# Side-chain replacements in a nanobody against an HMA domain

The target was an HMA domain-containing protein from Phytohabitans suffuscus.

Target sequence: MPAAFSLTVAGMTTAFTAMDVVSIVENLPGVHRAQASVPAGRVVVDADPAGIDPHTLAAVLTTAGYPSLLEQP

Starting nanobody, numbered sequentially along the chain: QVQLVESGGGLVQPGGSLRLSCAASGSISSFFMMGWYRQAPGEQRESVASMISDGLTLYADSVKGRFTISRDNAKNTVALQMNSLKPEDTAVYYCHALRIRPGRTRNYWGQGTQVTVSS

All structures and binding effects here were predicted by a model, and experiments might show something different.

## 1. P102R

The replacement P102R, in CDR3 of the starting nanobody, raised predicted affinity. Proline and arginine both only grazed target D20, and nanobody Y37 lost its hydrogen bond to the backbone of target N27, so the contacts did not explain the gain. This design became the template, the best so far and the basis for further replacements.

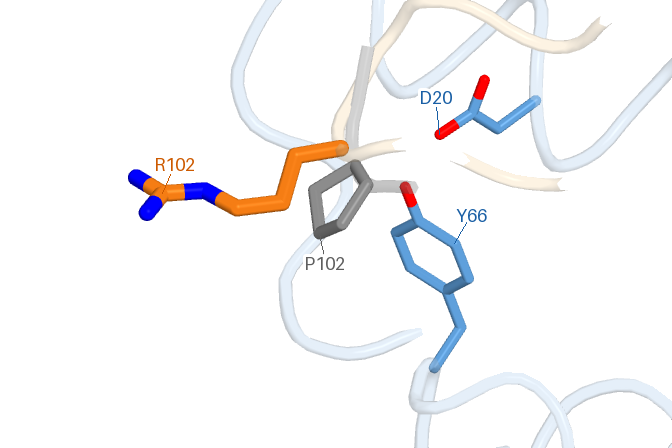
Close-up of P102R with target D20 and Y66, showing the old side chain in gray, the new one in orange and target residues in blue. These views use one predicted model apiece and draw its polar contacts as dashes; some don't hold up in repeat predictions, and the text doesn't count them.

## 2. I52Y

With I52Y in CDR2, the design scored far below the template. The isoleucine had packed against target V60, whereas the tyrosine variant could not be placed reliably on the target. The ring may have been too bulky for this site, and isoleucine stayed.

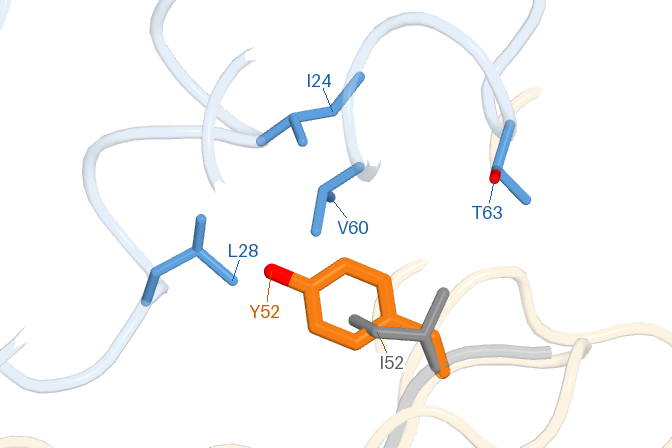
I52Y laid onto the earlier design's pose, with target I24, L28, V60 and T63.

## 3. L98D

Predicted affinity fell with L98D in CDR3. Leucine had rested against target I24, but aspartate hardly reached I24 or N27. Despite new contacts elsewhere, nanobody D54 and H96 lost their hydrogen bonds to target T63 and N27, respectively. A short, charged side chain was probably a poor cover for the nonpolar I24, and leucine was retained.

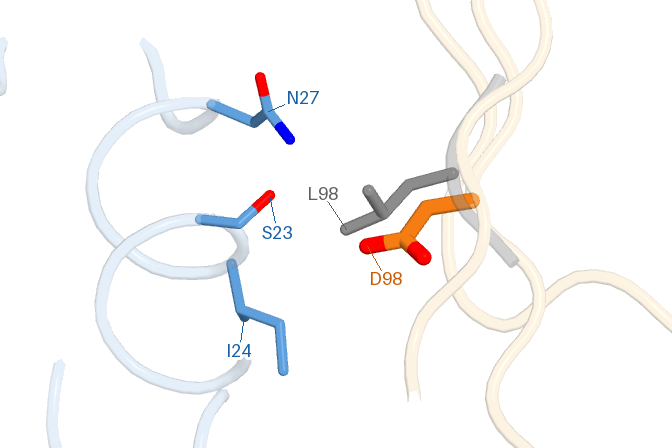
L98D with target S23, I24 and N27.

## 4. L58I

The CDR2 replacement L58I was superior by the score and gave the new template. Leucine had contacted target L28, P29 and T56, while isoleucine kept only P29. Elsewhere, nanobody M33 reached target I24, and R102 lay against target Y66 and hydrogen-bonded to the G65 backbone. Moving the side chain's branch point may have let the whole nanobody settle more favorably.

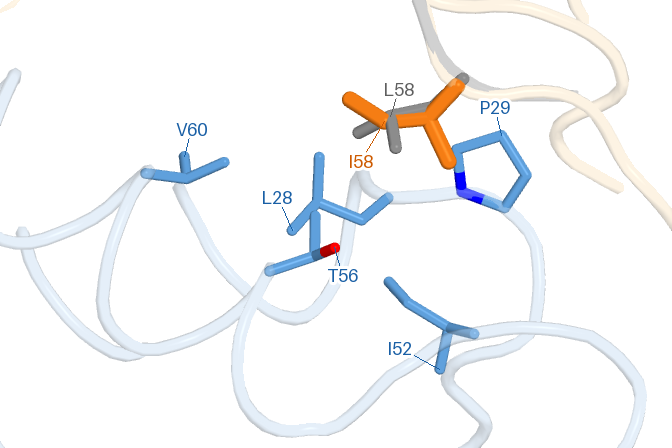
L58I with target L28, P29, I52, T56 and V60.

## 5. I100Y

Predicted affinity was lower for I100Y in CDR3. Tyrosine preserved the isoleucine's packing against target D20 and I24, extended it to A64 and Y66, and hydrogen-bonded to the A64 backbone. These additions did not account for the decline, though fitting a large ring may have carried a cost. The template was unchanged.

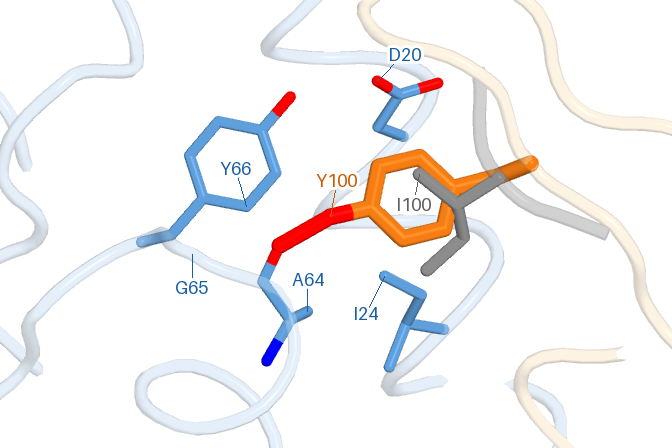
I100Y with target D20, I24, A64, G65 and Y66.

## 6. F32V

F32V, in CDR1, caused a large fall in predicted affinity. Phenylalanine had spanned target I24, V60, T63 and A64, of which valine reached only A64. Nanobody R102 also lost its hold on target G65 and Y66. The broad ring seemed necessary to cover this largely nonpolar helical surface, and it was kept.

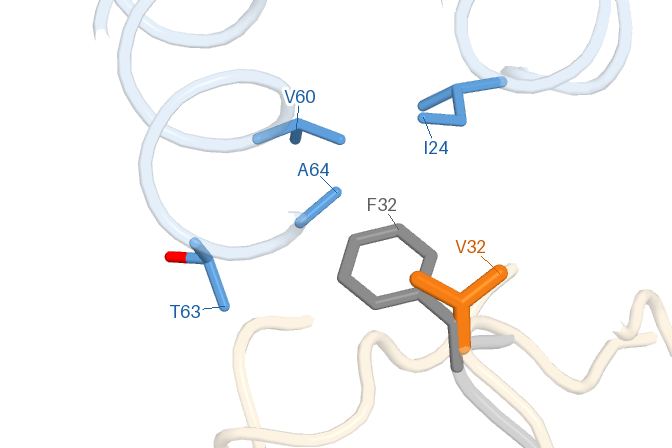
F32V with target I24, V60, T63 and A64.

## 7. R104H

The design carrying R104H in CDR3 scored level with the template and was not adopted. Both side chains merely brushed target D20, although nanobody L98 lost contact with target S23. Arginine's positive charge apparently gained little from the nearby aspartate.

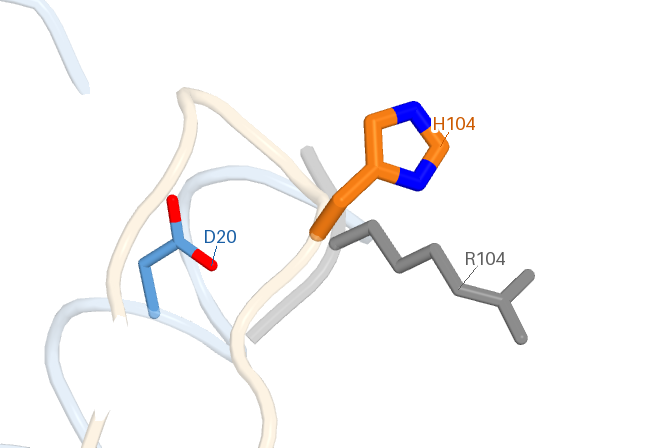
R104H with target D20.

## 8. I52L

I52L in CDR2 was inferior by the score. Leucine still met target V60, but nanobody D54 lost its packing and hydrogen bond with target T63, and M33 parted from target I24. Because the two side chains are isomers, shape probably mattered here as well as size. Isoleucine remained.

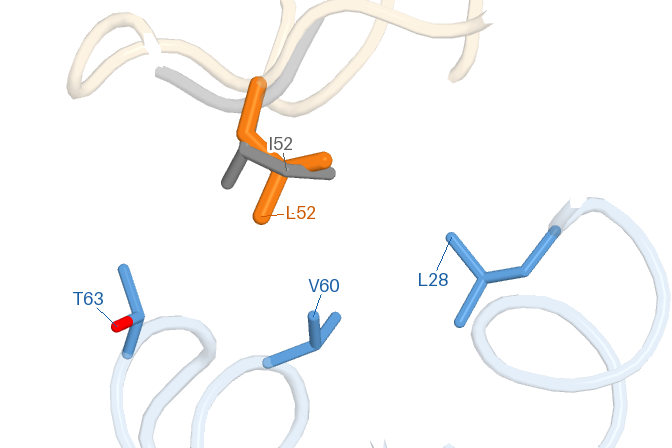
I52L with target L28, V60 and T63.

## 9. L98M

Predicted affinity barely moved with L98M in CDR3. Methionine maintained the packing against target S23 and I24 and added N27, while nanobody M33 lost I24 and N27, and H96 lost its bond to N27. A flexible nonpolar chain seemed an adequate substitute, but the template kept leucine.

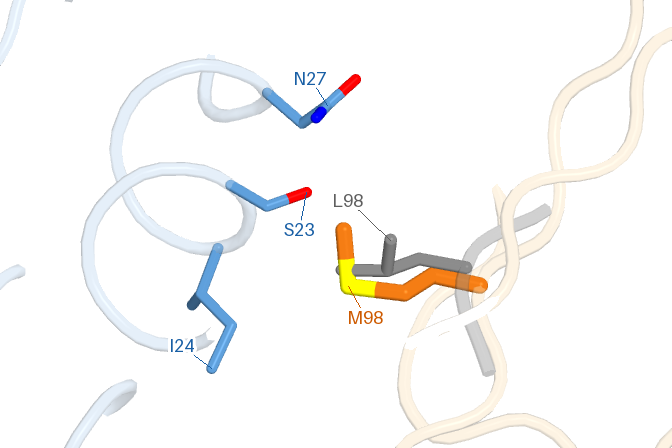
L98M with target S23, I24 and N27.

## 10. R101F

R101F in CDR3 left predicted affinity about the same. Arginine had scarcely reached target D20, and phenylalanine made no consistent contact, although the backbone of nanobody T105 gained a hydrogen bond to D20. Neither side chain appeared to contribute much, and the template stood.

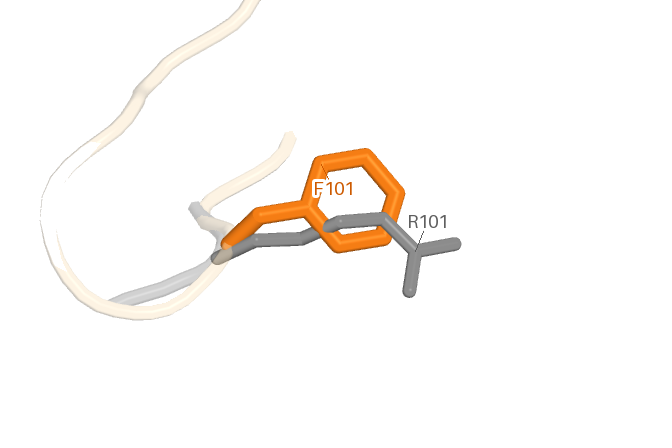
R101F, with no target residue near enough to be drawn.

## 11. I52Y

On the current template, which included L58I, the replacement I52Y again scored far lower. In place of isoleucine's packing against target V60, there was once more no dependable binding pose. The repeat supported the inference that tyrosine did not fit, and it was discarded.

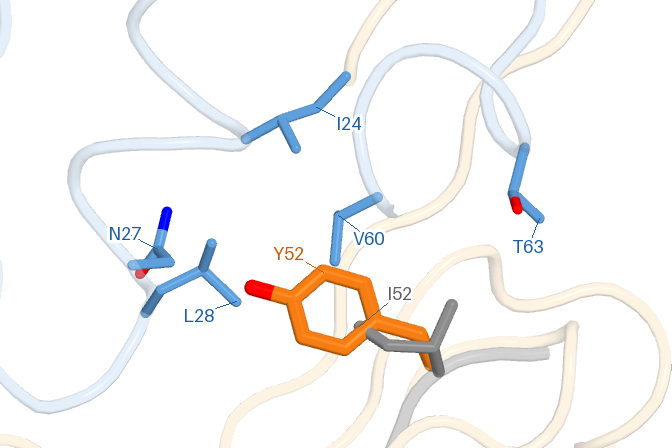
I52Y laid onto the earlier design's pose, with target I24, N27, L28, V60 and T63.

## 12. G103A

With G103A in CDR3, predicted affinity held steady. Alanine retained glycine's backbone hydrogen bond to target D20, and its methyl group met target F16. Other CDR3 contacts formed, but nanobody F32 lost target I24 and L98 lost target S23. These gains and losses may have cancelled, and glycine stayed.

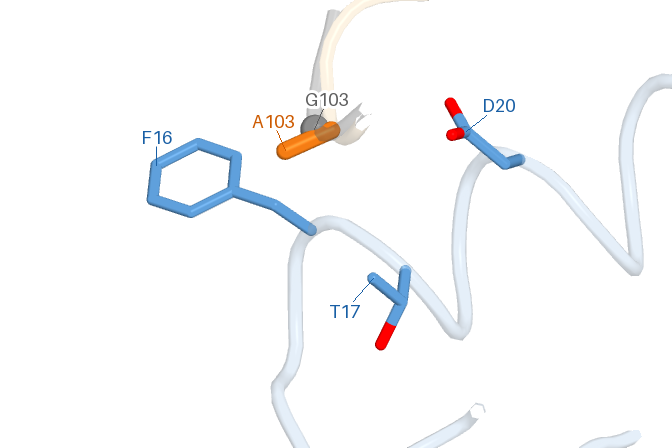
G103A with target F16, T17 and D20.

## 13. R102L

R102L in CDR3 scored about even with the template. Leucine traded arginine's contacts with target G65 and Y66 for packing against F16 and T17, and nanobody G103 lost its bond to target D20. The position evidently did not require a positive charge, so the first design's gain may have come from removing proline's backbone constraint. Arginine was kept.

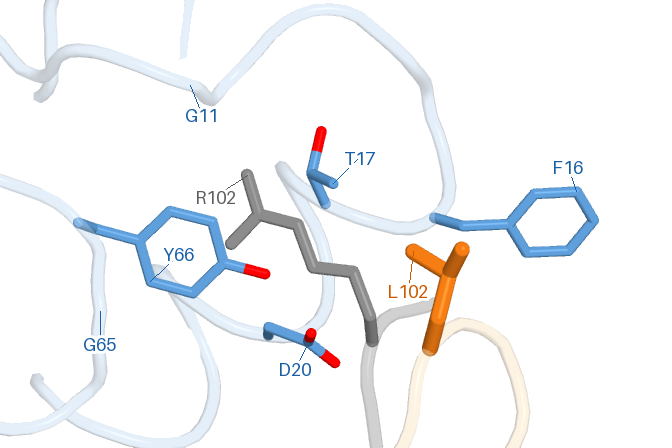
R102L with target G11, F16, T17, D20, G65 and Y66.

## 14. R104K

Predicted affinity was essentially unchanged by R104K in CDR3. Lysine, like arginine and histidine, only skimmed target D20, and no other contacts shifted. This side chain seemed peripheral to the interface, and the replacement was not carried forward.

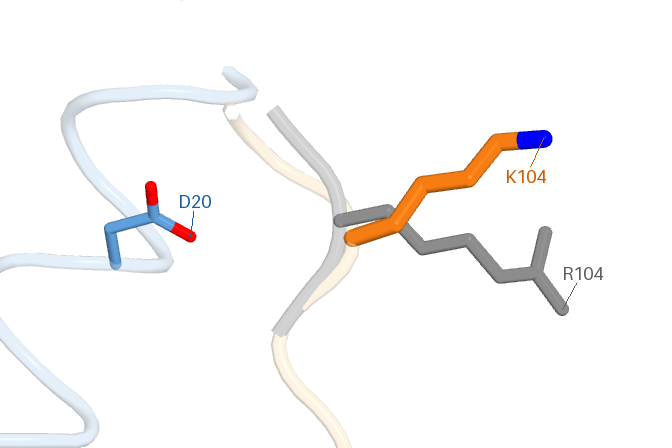
R104K with target D20.

## 15. I52A

Predicted affinity fell sharply with I52A in CDR2. Alanine lost the packing against target V60 and found no stable partner. Nanobody M33 also lost target I24 and N27, and H96 lost its bond to N27. Smaller, larger and differently branched residues had now all scored below isoleucine, suggesting a close steric fit. The template stayed as it was.

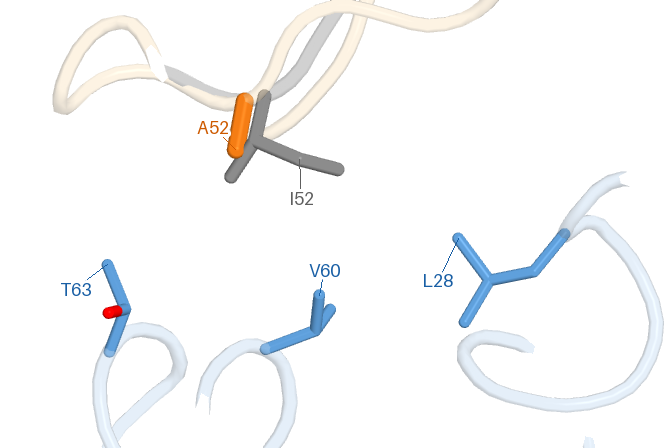
I52A with target L28, V60 and T63.

## 16. L98F

The CDR3 replacement L98F was far inferior by the score and was dropped. Phenylalanine contacted target S23 and I24 just as leucine had, but nanobody M33 lost I24 and R102 lost target G65 and Y66. The rigid ring may have displaced its neighbors. Together with the aspartate and methionine results, this suggested a site for a moderately sized, nonaromatic hydrophobe.

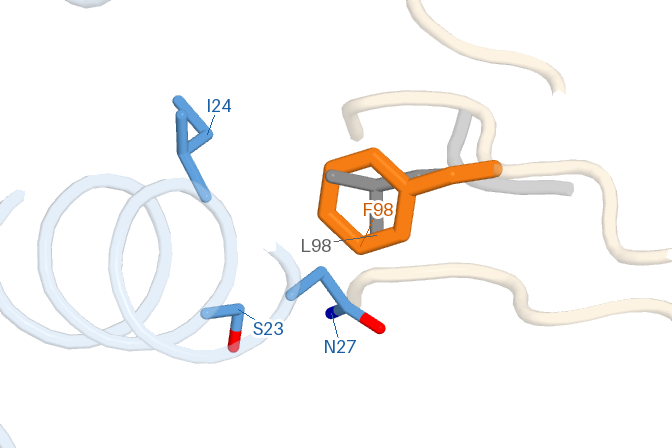
L98F with target S23, I24 and N27.

## 17. I100V

Predicted affinity rose with I100V in CDR3, and this design became the template. Valine kept the packing against target I24 but gave up isoleucine's contact with D20. Withdrawing nonpolar bulk from beside that charged residue may have helped, consistent with the lower score of the larger tyrosine.

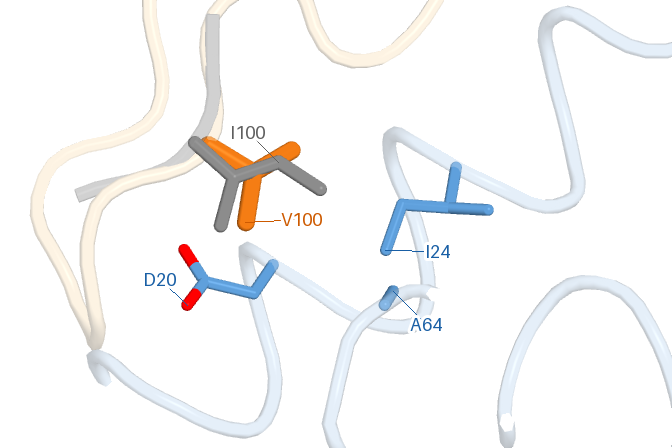
I100V with target D20, I24 and A64.

## 18. T105K

T105K in CDR3 scored on a par with the template and was not kept. Threonine had packed against and hydrogen-bonded to target D20, whereas lysine made no lasting contact. Nanobody G103 also lost D20, and R102 lost target G65 and Y66. However, R101 took over contacts with all these target residues, so a rearranged loop may have compensated.

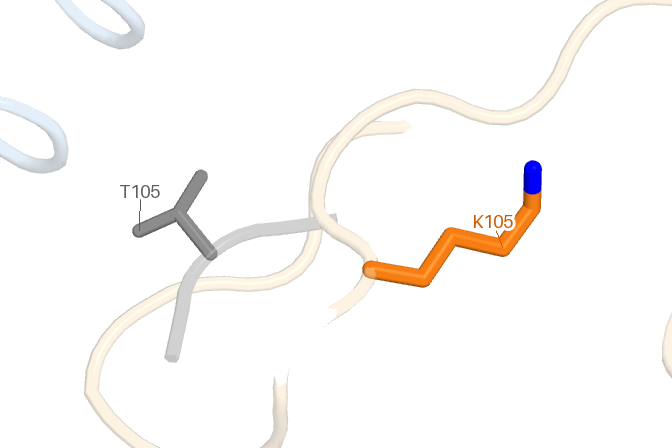
T105K with the old nanobody laid onto the new pose and no target residue near enough to be drawn.

## The resulting nanobody

The best design overall combined L58I, I100V and P102R. Its predicted affinity was far higher than that of the starting nanobody, and its interface was modelled with confidence.

Final sequence: QVQLVESGGGLVQPGGSLRLSCAASGSISSFFMMGWYRQAPGEQRESVASMISDGLTIYADSVKGRFTISRDNAKNTVALQMNSLKPEDTAVYYCHALRVRRGRTRNYWGQGTQVTVSS

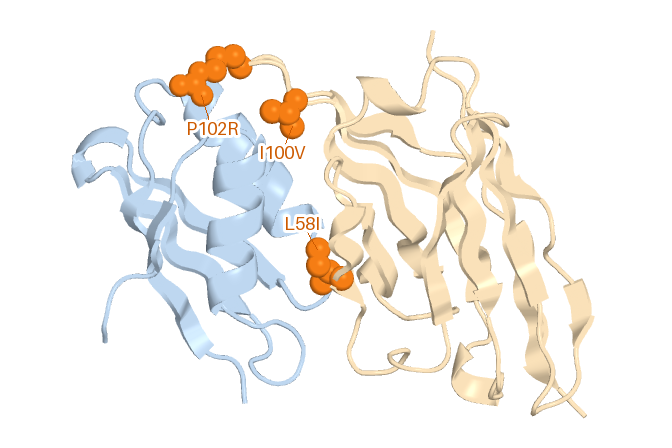
The whole final complex, with the target in pale blue, the nanobody in pale orange and side chains that differ from the start as orange spheres.

## What the predictions favored

The predictions favored closely fitted nonpolar side chains over target I24, V60 and their neighbors. Nanobody position 32 did best with phenylalanine's broad ring, position 52 with isoleucine, position 98 with leucine or methionine, and position 100 with the compact valine. Isoleucine was preferred at position 58, where it lay against target P29, I52 and T56 in the final complex.

Around this core, nanobody Y37, S47, H96 and N107 hydrogen-bonded to target N27, and D54 to target T63, though none of these was varied. On the side facing target D20 and Y66, CDR3 was tolerant: the replacements at 101, 103, 104 and 105 made little difference, and position 102 accepted arginine or leucine, with arginine scoring above proline.

The changes to avoid, by these predictions, were shrinking F32, resizing or reshaping nanobody I52, placing aspartate at 98, and introducing aromatic rings at 52, 98 or 100. Additional contacts alone were a poor guide, and the fit of each side chain appeared to matter more.